A phenylalanine, set beside a leucine in a loop, is the most distinctive residue of this site on a type II toxin-antitoxin system RelE/ParE family toxin from an Erysipelotrichia bacterium. Nearby strands mix aliphatic and charged side chains, and a helix contributes a lysine. The binder is an antibody Fv, numbered sequentially along each chain. All structures and binding outcomes here are computational estimates, and none has been measured.

Target: MNFRVYFSKYAYQQLNQLEEANRVLLLGWLKKNLEGTNAPRLLGHPLKNILFGHYKFVVGRFRLLILIEDKKLVVLKINETK

Starting design: VH: QVQLQQSGADLVRPGASVKLSCTASGFNIEQNFMHWVKQRPEQGLEWIGRIRPGVDLIKYAPKFQDKATLTADTSSNTAYLQLSSLTSEDTAVYYCGRQLATISWGQGTTLTVSS VL: DIVMTQSQKLMSTSVGDRVSITCKASQIVGSYLAWYQQKPGQSPKPLIYLASNRHTGVPDRFTGSGSGTDFTLTINNVQSDDLADYFCLQDSTSIYTFGAGTKLELK

Predicted structure:
């Protein structure tokens, strides 16, 4: 019914390498805005130059590559924009 | 070097099951969709399905819903295609593929189903 | 289920010619259309993704065009090395479908 947030192995490793304040920020944002959502695409920007179902989400200085499929939001990569 | 090494040719009897393997080197299979396709002589490529290892995302073409099972073992970096209730229609070359912008295919596995 | 139709199963051509291979989708697939080349005894090789982008190492005499439902692979200045089967693939959803293929041969 509602979407759940998951991390790929790579993105999970990136998350754990972040400074604690940034990790708490990202996890808090994901829990508040995406975990359990009925509207997973609302805050995302679809990526048209890559495989279908991939979205960019912007959280402060961070950009998240998220695959949206089958009631799952899979964080694939975490980038910092500066 | 990025490579997909598929299991060797196999000869099986009708009614049996077979499990074909596809071992990746140079990348971790949980990072990409892995695809399987079938190619019979004089017929084109048929897409069987794809799996995203590590997250439970698996899709099958309708024709293969009751024939094929895709699994993966991330610890051995290997994707698997299991085919059940084999018939002569399952005689084909089977390719696994890594999804990026395009799909890069392994060398293929020839399966022969014969009495 | 999205059906991909390649109306030409076999095309005969000569070195130096311009050849157009077509692919028609039963539903709108936008630009989610790829082309693959396969030579006898070999794995398929990627040529084009997202309707018009060449895969790395593909000569610029290969051109992909179209959007929506009607797509074309054009081979300019055909070389003997281009004799192969050509397949379109739609990847507009999580379920993919190939066209039946077009064989390009010399005559």
């Amino acid at each position: 019914m509602n979407f759940r947030v998951y991390f790929s192995k790579y993105a999970y490793q990136q998350l754990n390498q972040l400074e604690e304040a940034n990790r708490v920020l990202l996890l808090g944002w994901l829990k508040k805005n995406l975990e359990g959502t009925n509207a997973p695409r609302l805050l995302g920007h679809p990526l048209k130059n890559i495989l279908f179902g991939h979205y960019k989400f912007v959280v402060g200085r961070f950009r998240l590559l998220i695959l949206i499929e089958d009631k799952k939001l899979v964080v694939l990569k975490i980038n910092e924009t500066k | 070097q990025v490579q997909l090494q598929q299991s060797g040719a196999d000869l099986v009897r009708p009614g049996a099951s077979v499990k074909l393997s596809c071992t990746a080197s140079g990348f971790n299979i949980e990072q990409n969709f892995m695809h399987w396709v079938k190619q019979r002589p004089e017929q084109g490529l048929e897409w069987i399905g794809r799996i995203r290892p590590g997250v439970d995302l698996i899709k099958y073409a309708p024709k293969f819903q009751d024939k094929a099972t895709l699994t993966a073992d991330t610890s051995s970096n290997t994707a698997y295609l299991q085919l059940s209730s084999l018939t002569s229609e399952d005689t084909a070359v089977y390719y696994c593929g890594r999804q990026l912008a395009t799909i890069s295919w392994g060398q293929g596995t020839t399966l022969t189903v014969s009495s | 289920d999205i059906v991909m139709t390649q109306s030409q199963k076999l095309m005969s051509t000569s070195v130096g010619d311009r050849v157009s291979i077509t692919c028609k989708a039963s539903q709108i697939v936008g630009s989610y259309l790829a082309w693959y080349q396969q030579k006898p005894g070999q794995s398929p090789k990627p040529l084009i993704y997202l309707a018009s982008n060449r895969h790395t190492g593909v000569p610029d005499r290969f051109t992909g065009s179209g959007s929506g439902t009607d797509f074309t692979l054009t081979i300019n200045n055909v070389q003997s090395d281009d004799l192969a089967d050509y397949f379109c693939l739609q990847d507009s959803t999580s379920i993919y479908t190939f066209g039946a293929g077009t064989k390009l041969e010399l005559k």

At the outset, heavy Phe33, heavy Gln99 and light Tyr32 gather around target Leu51, with the tyrosine also meeting Phe52. Heavy Glu30, Arg50 and Lys59 form salt bridges to target Lys9, Glu69 and Asp70, respectively. Each step edits the template, the best design so far.

The first step combines heavy Gln31→Pro in CDR-H1, heavy Arg52→Tyr in CDR-H2 and light Asp91→Ser in CDR-L3, and predicted binding is reduced. The original residues graze target Tyr10, Leu67 and Leu76, and Leu51 and Phe52, respectively. The variant cannot be placed reliably on the target, so its contacts offer no explanation.

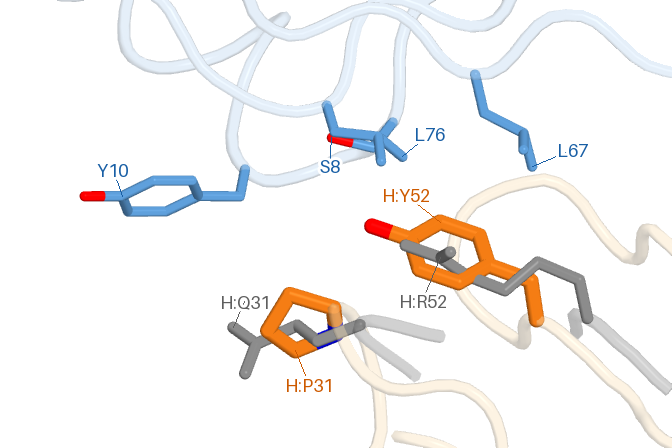
Heavy Arg52→Tyr and Gln31→Pro near target Ser8, Tyr10, Leu67 and Leu76, with old side chains gray, new ones orange and target residues blue. Only one of the repeated predictions is pictured each time, with dashes for its possible hydrogen bonds; the text counts only contacts that most of the models share.

Heavy Gln31→Pro and Arg52→Tyr, now with light His55→Ala in CDR-L2, again reduce predicted binding. Light His55 has no steady target contact to lose, and the pose is again uncertain. Suspicion falls on the shared edits, since proline restricts the backbone and tyrosine removes a charge, but neither is isolated.

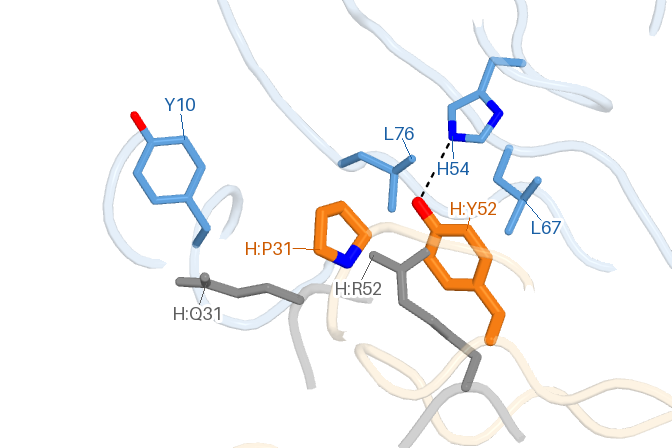
Heavy Arg52→Tyr and Gln31→Pro with target Tyr10, His54, Leu67 and Leu76.

With heavy Arg52→His alone, predicted binding is reduced. The arginine only brushes target Leu67 and Leu76, yet a shorter, largely neutral ring leaves no dependable pose. Its reach or charge may matter more than its contacts suggest.

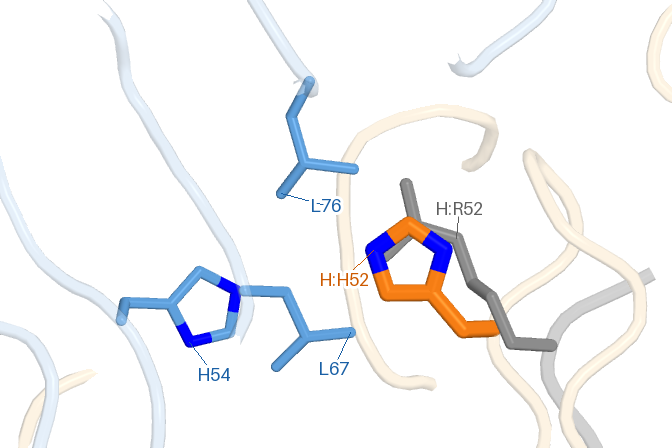
Heavy Arg52→His with target His54, Leu67 and Leu76.

Light Asp91→Gln improves predicted binding and enters the template. Both side chains make only glancing contact with target Leu51 and Phe52. A neutral amide plausibly costs less than a carboxylate to shield from water beside this hydrophobic pair.

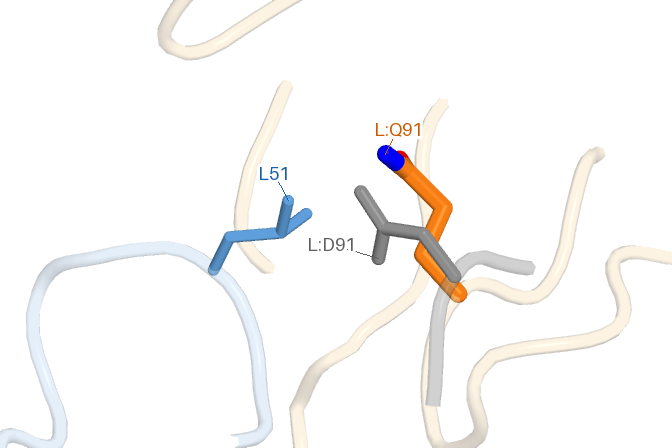
Light Asp91→Gln beside target Leu51.

Pairing heavy Asp56→Asn in CDR-H2 with light Ser92→Ala in CDR-L3 reduces predicted binding, and neither is kept. In the template, the aspartate has a backbone hydrogen bond with target Lys72, and the serine grazes Phe52. Losing an acid near a lysine could be costly, but without a reliable pose the cause stays open.

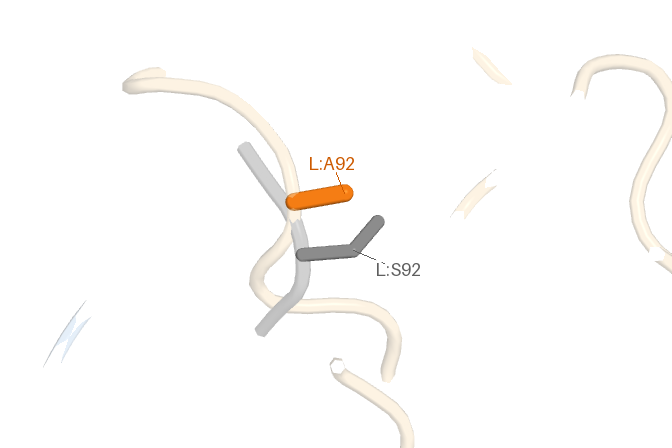
Light Ser92→Ala, with no target residue close enough to be drawn.

Heavy Asn28→Asp in CDR-H1 and heavy Leu100→Glu in CDR-H3 together improve predicted binding, and both are carried forward. Heavy position 28 has no steady target contact before or after, while the new glutamate just reaches target Leu51, which the leucine does not. Added negative charge may suit the site's lysines, though the contacts explain little and the credit cannot be divided.

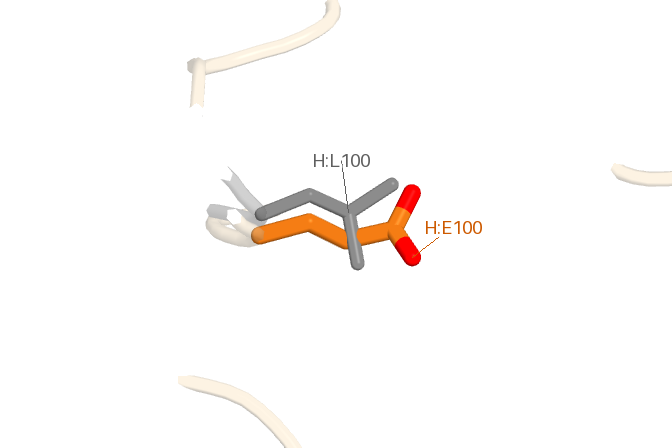
Heavy Leu100→Glu, with no target residue close enough to be drawn.

After light Ser94→Tyr in CDR-L3, predicted binding is essentially unchanged, and the template stays. The serine merely brushes target Glu69, whereas the tyrosine lies against Phe52, Gly53 and Glu69 and hydrogen-bonds to the Ile68 backbone. Light Tyr32 also gains packing against target Leu51. An aromatic ring with a polar tip seems suited to this mixed surface, and the contacts do not explain why no gain follows.

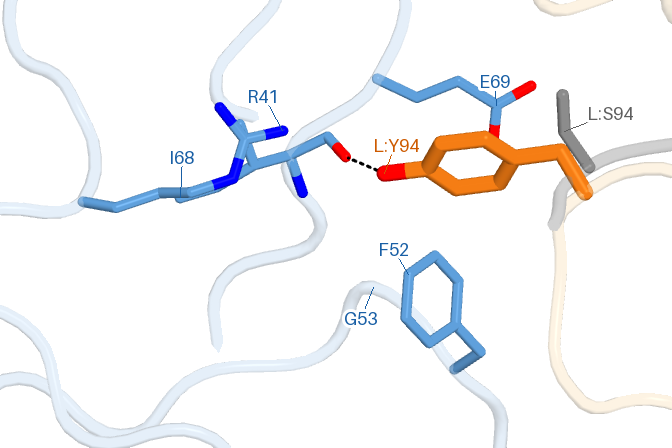
Light Ser94→Tyr among target Arg41, Phe52, Gly53, Ile68 and Glu69.

When light Ser94→Tyr is joined by light Ser92→Gly and heavy Ala101→Arg in CDR-H3, predicted binding is improved, and all three enter the template. The tyrosine and light Tyr32 gain the same contacts as before. The glycine, like the serine, only skims target Phe52, and heavy position 101 remains without a steady partner. Since the tyrosine alone is neutral, one or both companions appear necessary, perhaps because glycine lets CDR-L3 settle around the ring.

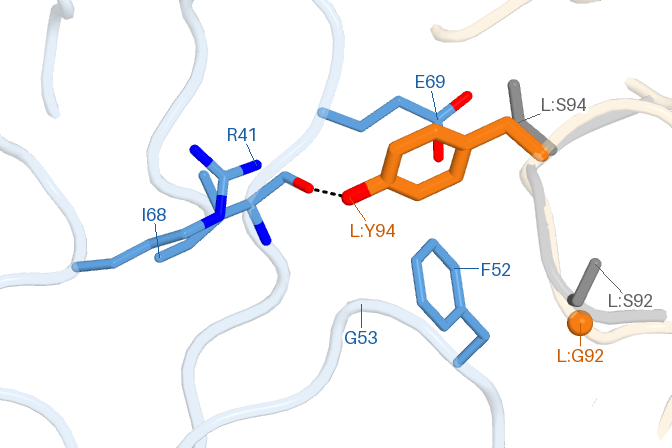
Light Ser94→Tyr and Ser92→Gly with target Arg41, Phe52, Gly53, Ile68 and Glu69.

Heavy Arg52→Lys with heavy Gln99→Glu in CDR-H3 leaves predicted binding reduced. The lysine rests against target Leu67, whereas the arginine grazes Leu76, and heavy Lys59 loses its packing against target Glu69. The glutamate keeps the glutamine's contact with target Leu51 but brings a charge to a nonpolar side chain. Either edit could be responsible.

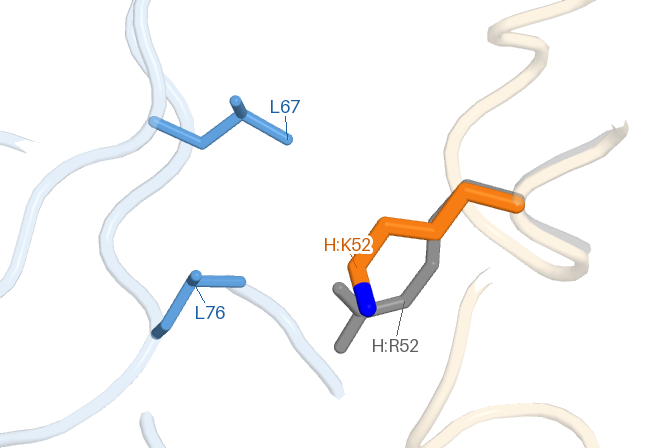
Heavy Arg52→Lys with target Leu67 and Leu76.

The next step makes heavy Arg52→Tyr, heavy Val55→Ala in CDR-H2 and light His55→Gln, and predicted binding is about the same. The tyrosine presses on target Leu76, while the alanine exchanges the valine's Val74 contact and backbone hydrogen bond with Lys72 for contact with Ser8. Heavy Gln31 and Phe33 gain target Tyr10 and His54, respectively, and heavy Gly54 bonds backbone to backbone with target Lys9. Heavy Leu57, however, loses target Leu67, Glu69 and Lys72, so gains and losses seem to cancel. Light position 55 stays out of contact, and the template stands.

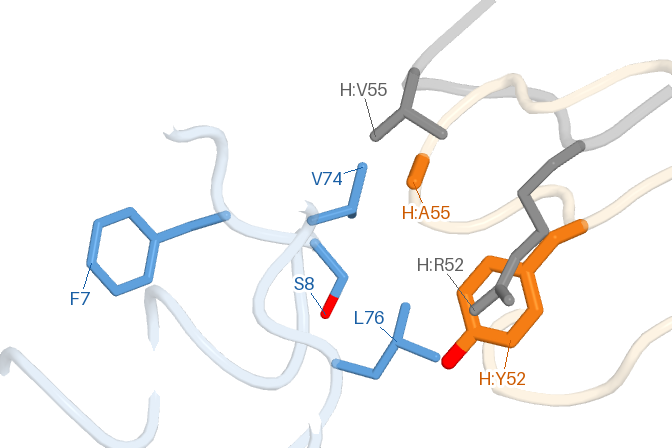
Heavy Val55→Ala and Arg52→Tyr with target Phe7, Ser8, Val74 and Leu76.

Combining heavy Val55→Ala with heavy Gln99→Asn reduces predicted binding. The alanine again moves to target Ser8, heavy Leu57 loses target Glu69 and Lys72, and the shorter amide still meets Leu51. Heavy Gln31, Phe33 and Arg52 gain packing against target Tyr10, His54 and Leu76, respectively, apparently without making up the loss.

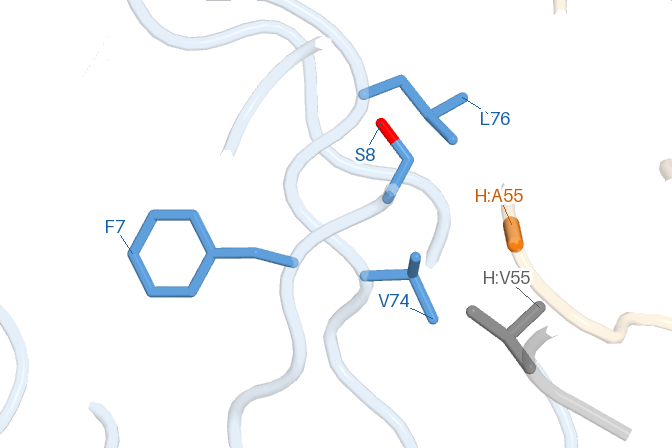
Heavy Val55→Ala with target Phe7, Ser8, Val74 and Leu76.

On its own, heavy Arg52→Tyr reduces predicted binding. The ring only skims target Ser8 and Leu76, and heavy Leu57 loses target Leu67, although heavy Gln31 gains contact with target Lys9 and a hydrogen bond to the Tyr10 backbone. With heavy Val55 still present, the rigid ring may be unable to seat itself.

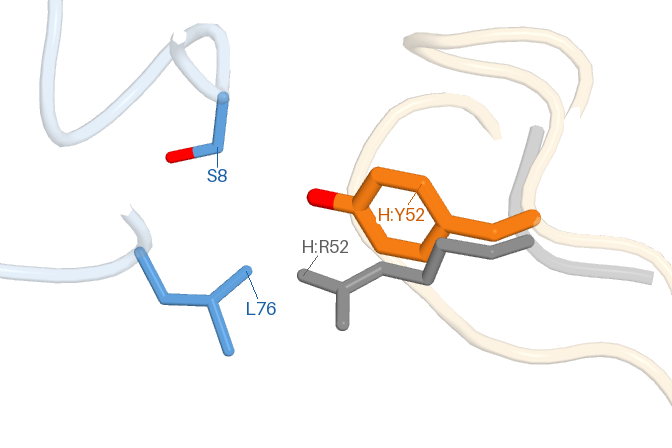
Heavy Arg52→Tyr with target Ser8 and Leu76.

For heavy Asn32→Ser in CDR-H1 together with heavy Gln99→Asn, predicted binding is reduced. Heavy position 32 has no steady target contact either way, the asparagine retains target Leu51, and heavy Gln31 and Phe33 gain target Tyr10 and His54. These contacts do not account for the decline.

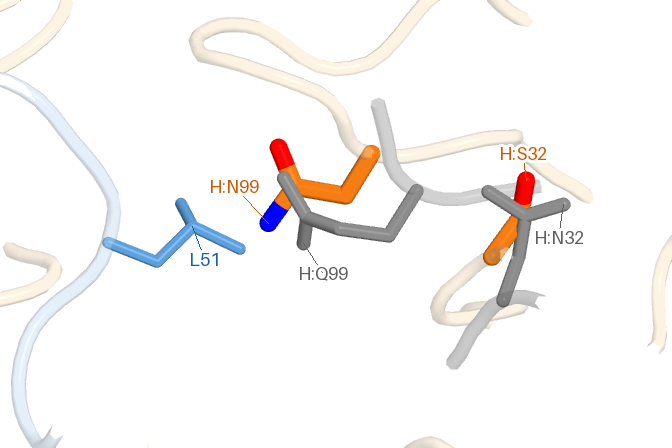
Heavy Gln99→Asn and Asn32→Ser with target Leu51.

Heavy Arg52→Tyr and Val55→Ala, without a light-chain edit, leave predicted binding effectively unchanged and are not adopted. The earlier exchange recurs: the tyrosine meets target Leu76, the alanine meets Ser8, heavy Gly54 bonds to target Lys9, and heavy Leu57 loses its strand contacts. The alanine thus offsets the tyrosine's penalty, possibly by giving CDR-H2 room to shift, and light His55→Gln appears dispensable.

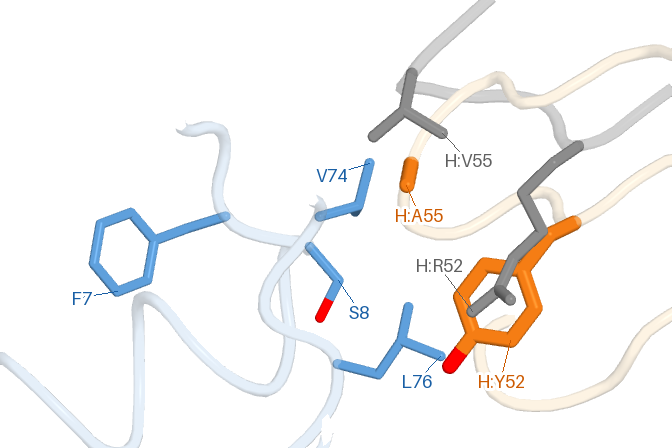
Heavy Val55→Ala and Arg52→Tyr near target Phe7, Ser8, Val74 and Leu76.

Heavy Gln99→Asn with heavy Thr102→Ser, both in CDR-H3, sharply reduces predicted binding. The asparagine still touches target Leu51, heavy position 102 has no steady partner before or after, and heavy Leu57 gains target Asp70. The contacts leave so large a fall unexplained, though trimming both side chains may unsettle the loop.

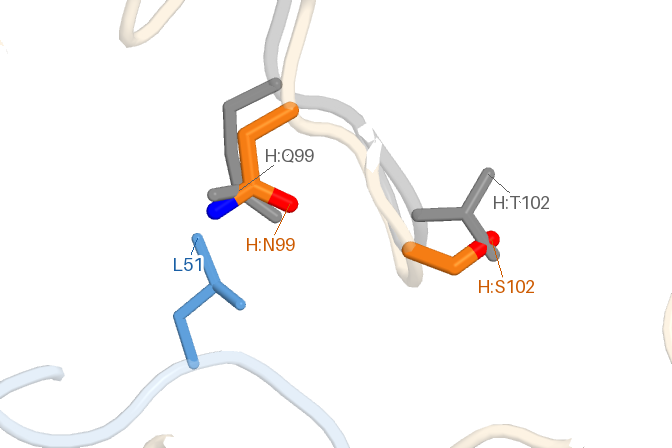
Heavy Gln99→Asn and Thr102→Ser with target Leu51.

The best design is therefore the template from the eighth step, carrying heavy Asn28→Asp, Leu100→Glu and Ala101→Arg and light Asp91→Gln, Ser92→Gly and Ser94→Tyr. Its predicted binding is greatly improved over the start, and its interface is modelled with moderate confidence. In this model heavy Asp28 forms a salt bridge with target Lys9, a contact not evident when the edit is introduced.

Final design: VH: QVQLQQSGADLVRPGASVKLSCTASGFDIEQNFMHWVKQRPEQGLEWIGRIRPGVDLIKYAPKFQDKATLTADTSSNTAYLQLSSLTSEDTAVYYCGRQERTISWGQGTTLTVSS VL: DIVMTQSQKLMSTSVGDRVSITCKASQIVGSYLAWYQQKPGQSPKPLIYLASNRHTGVPDRFTGSGSGTDFTLTINNVQSDDLADYFCLQQGTYIYTFGAGTKLELK

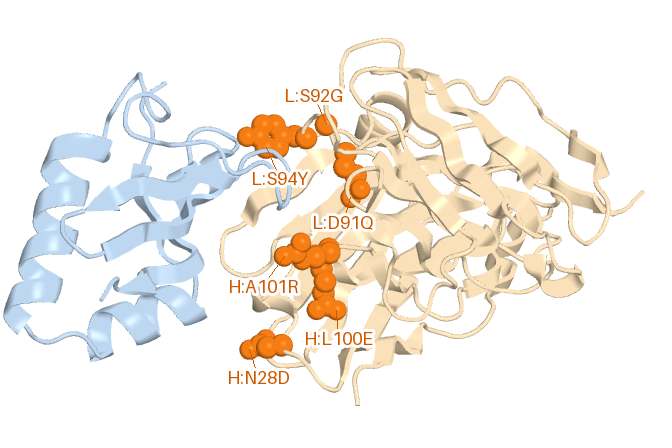
The whole final complex, with the target pale blue, the binder pale orange and side chains that differ from the start as orange spheres.

Around target Leu51 and Phe52, the predictions favor aromatic and neutral side chains: light Tyr32, heavy Gln99, glutamine over aspartate at light 91, and light Tyr94 in company with light Gly92 and heavy Arg101. Along the strands they favor hydrophobic cover, with heavy Phe33 and Leu57 on target Leu67 and heavy Val55 on target Val74. Complementary charges complete the interface, with heavy Asp28 and Glu30 facing target Lys9, and heavy Arg50 and Lys59 facing target Glu69 and Asp70.

The predictions argue against replacing heavy Arg52 alone, and tyrosine there only breaks even alongside heavy Ala55. Shortening or charging heavy Gln99, placing proline at heavy 31 and neutralizing heavy Asp56 also warrant caution, although each is tested only with other edits. Extra contacts do not by themselves signal better predicted binding, particularly when heavy Leu57 gives up its hold on the strands.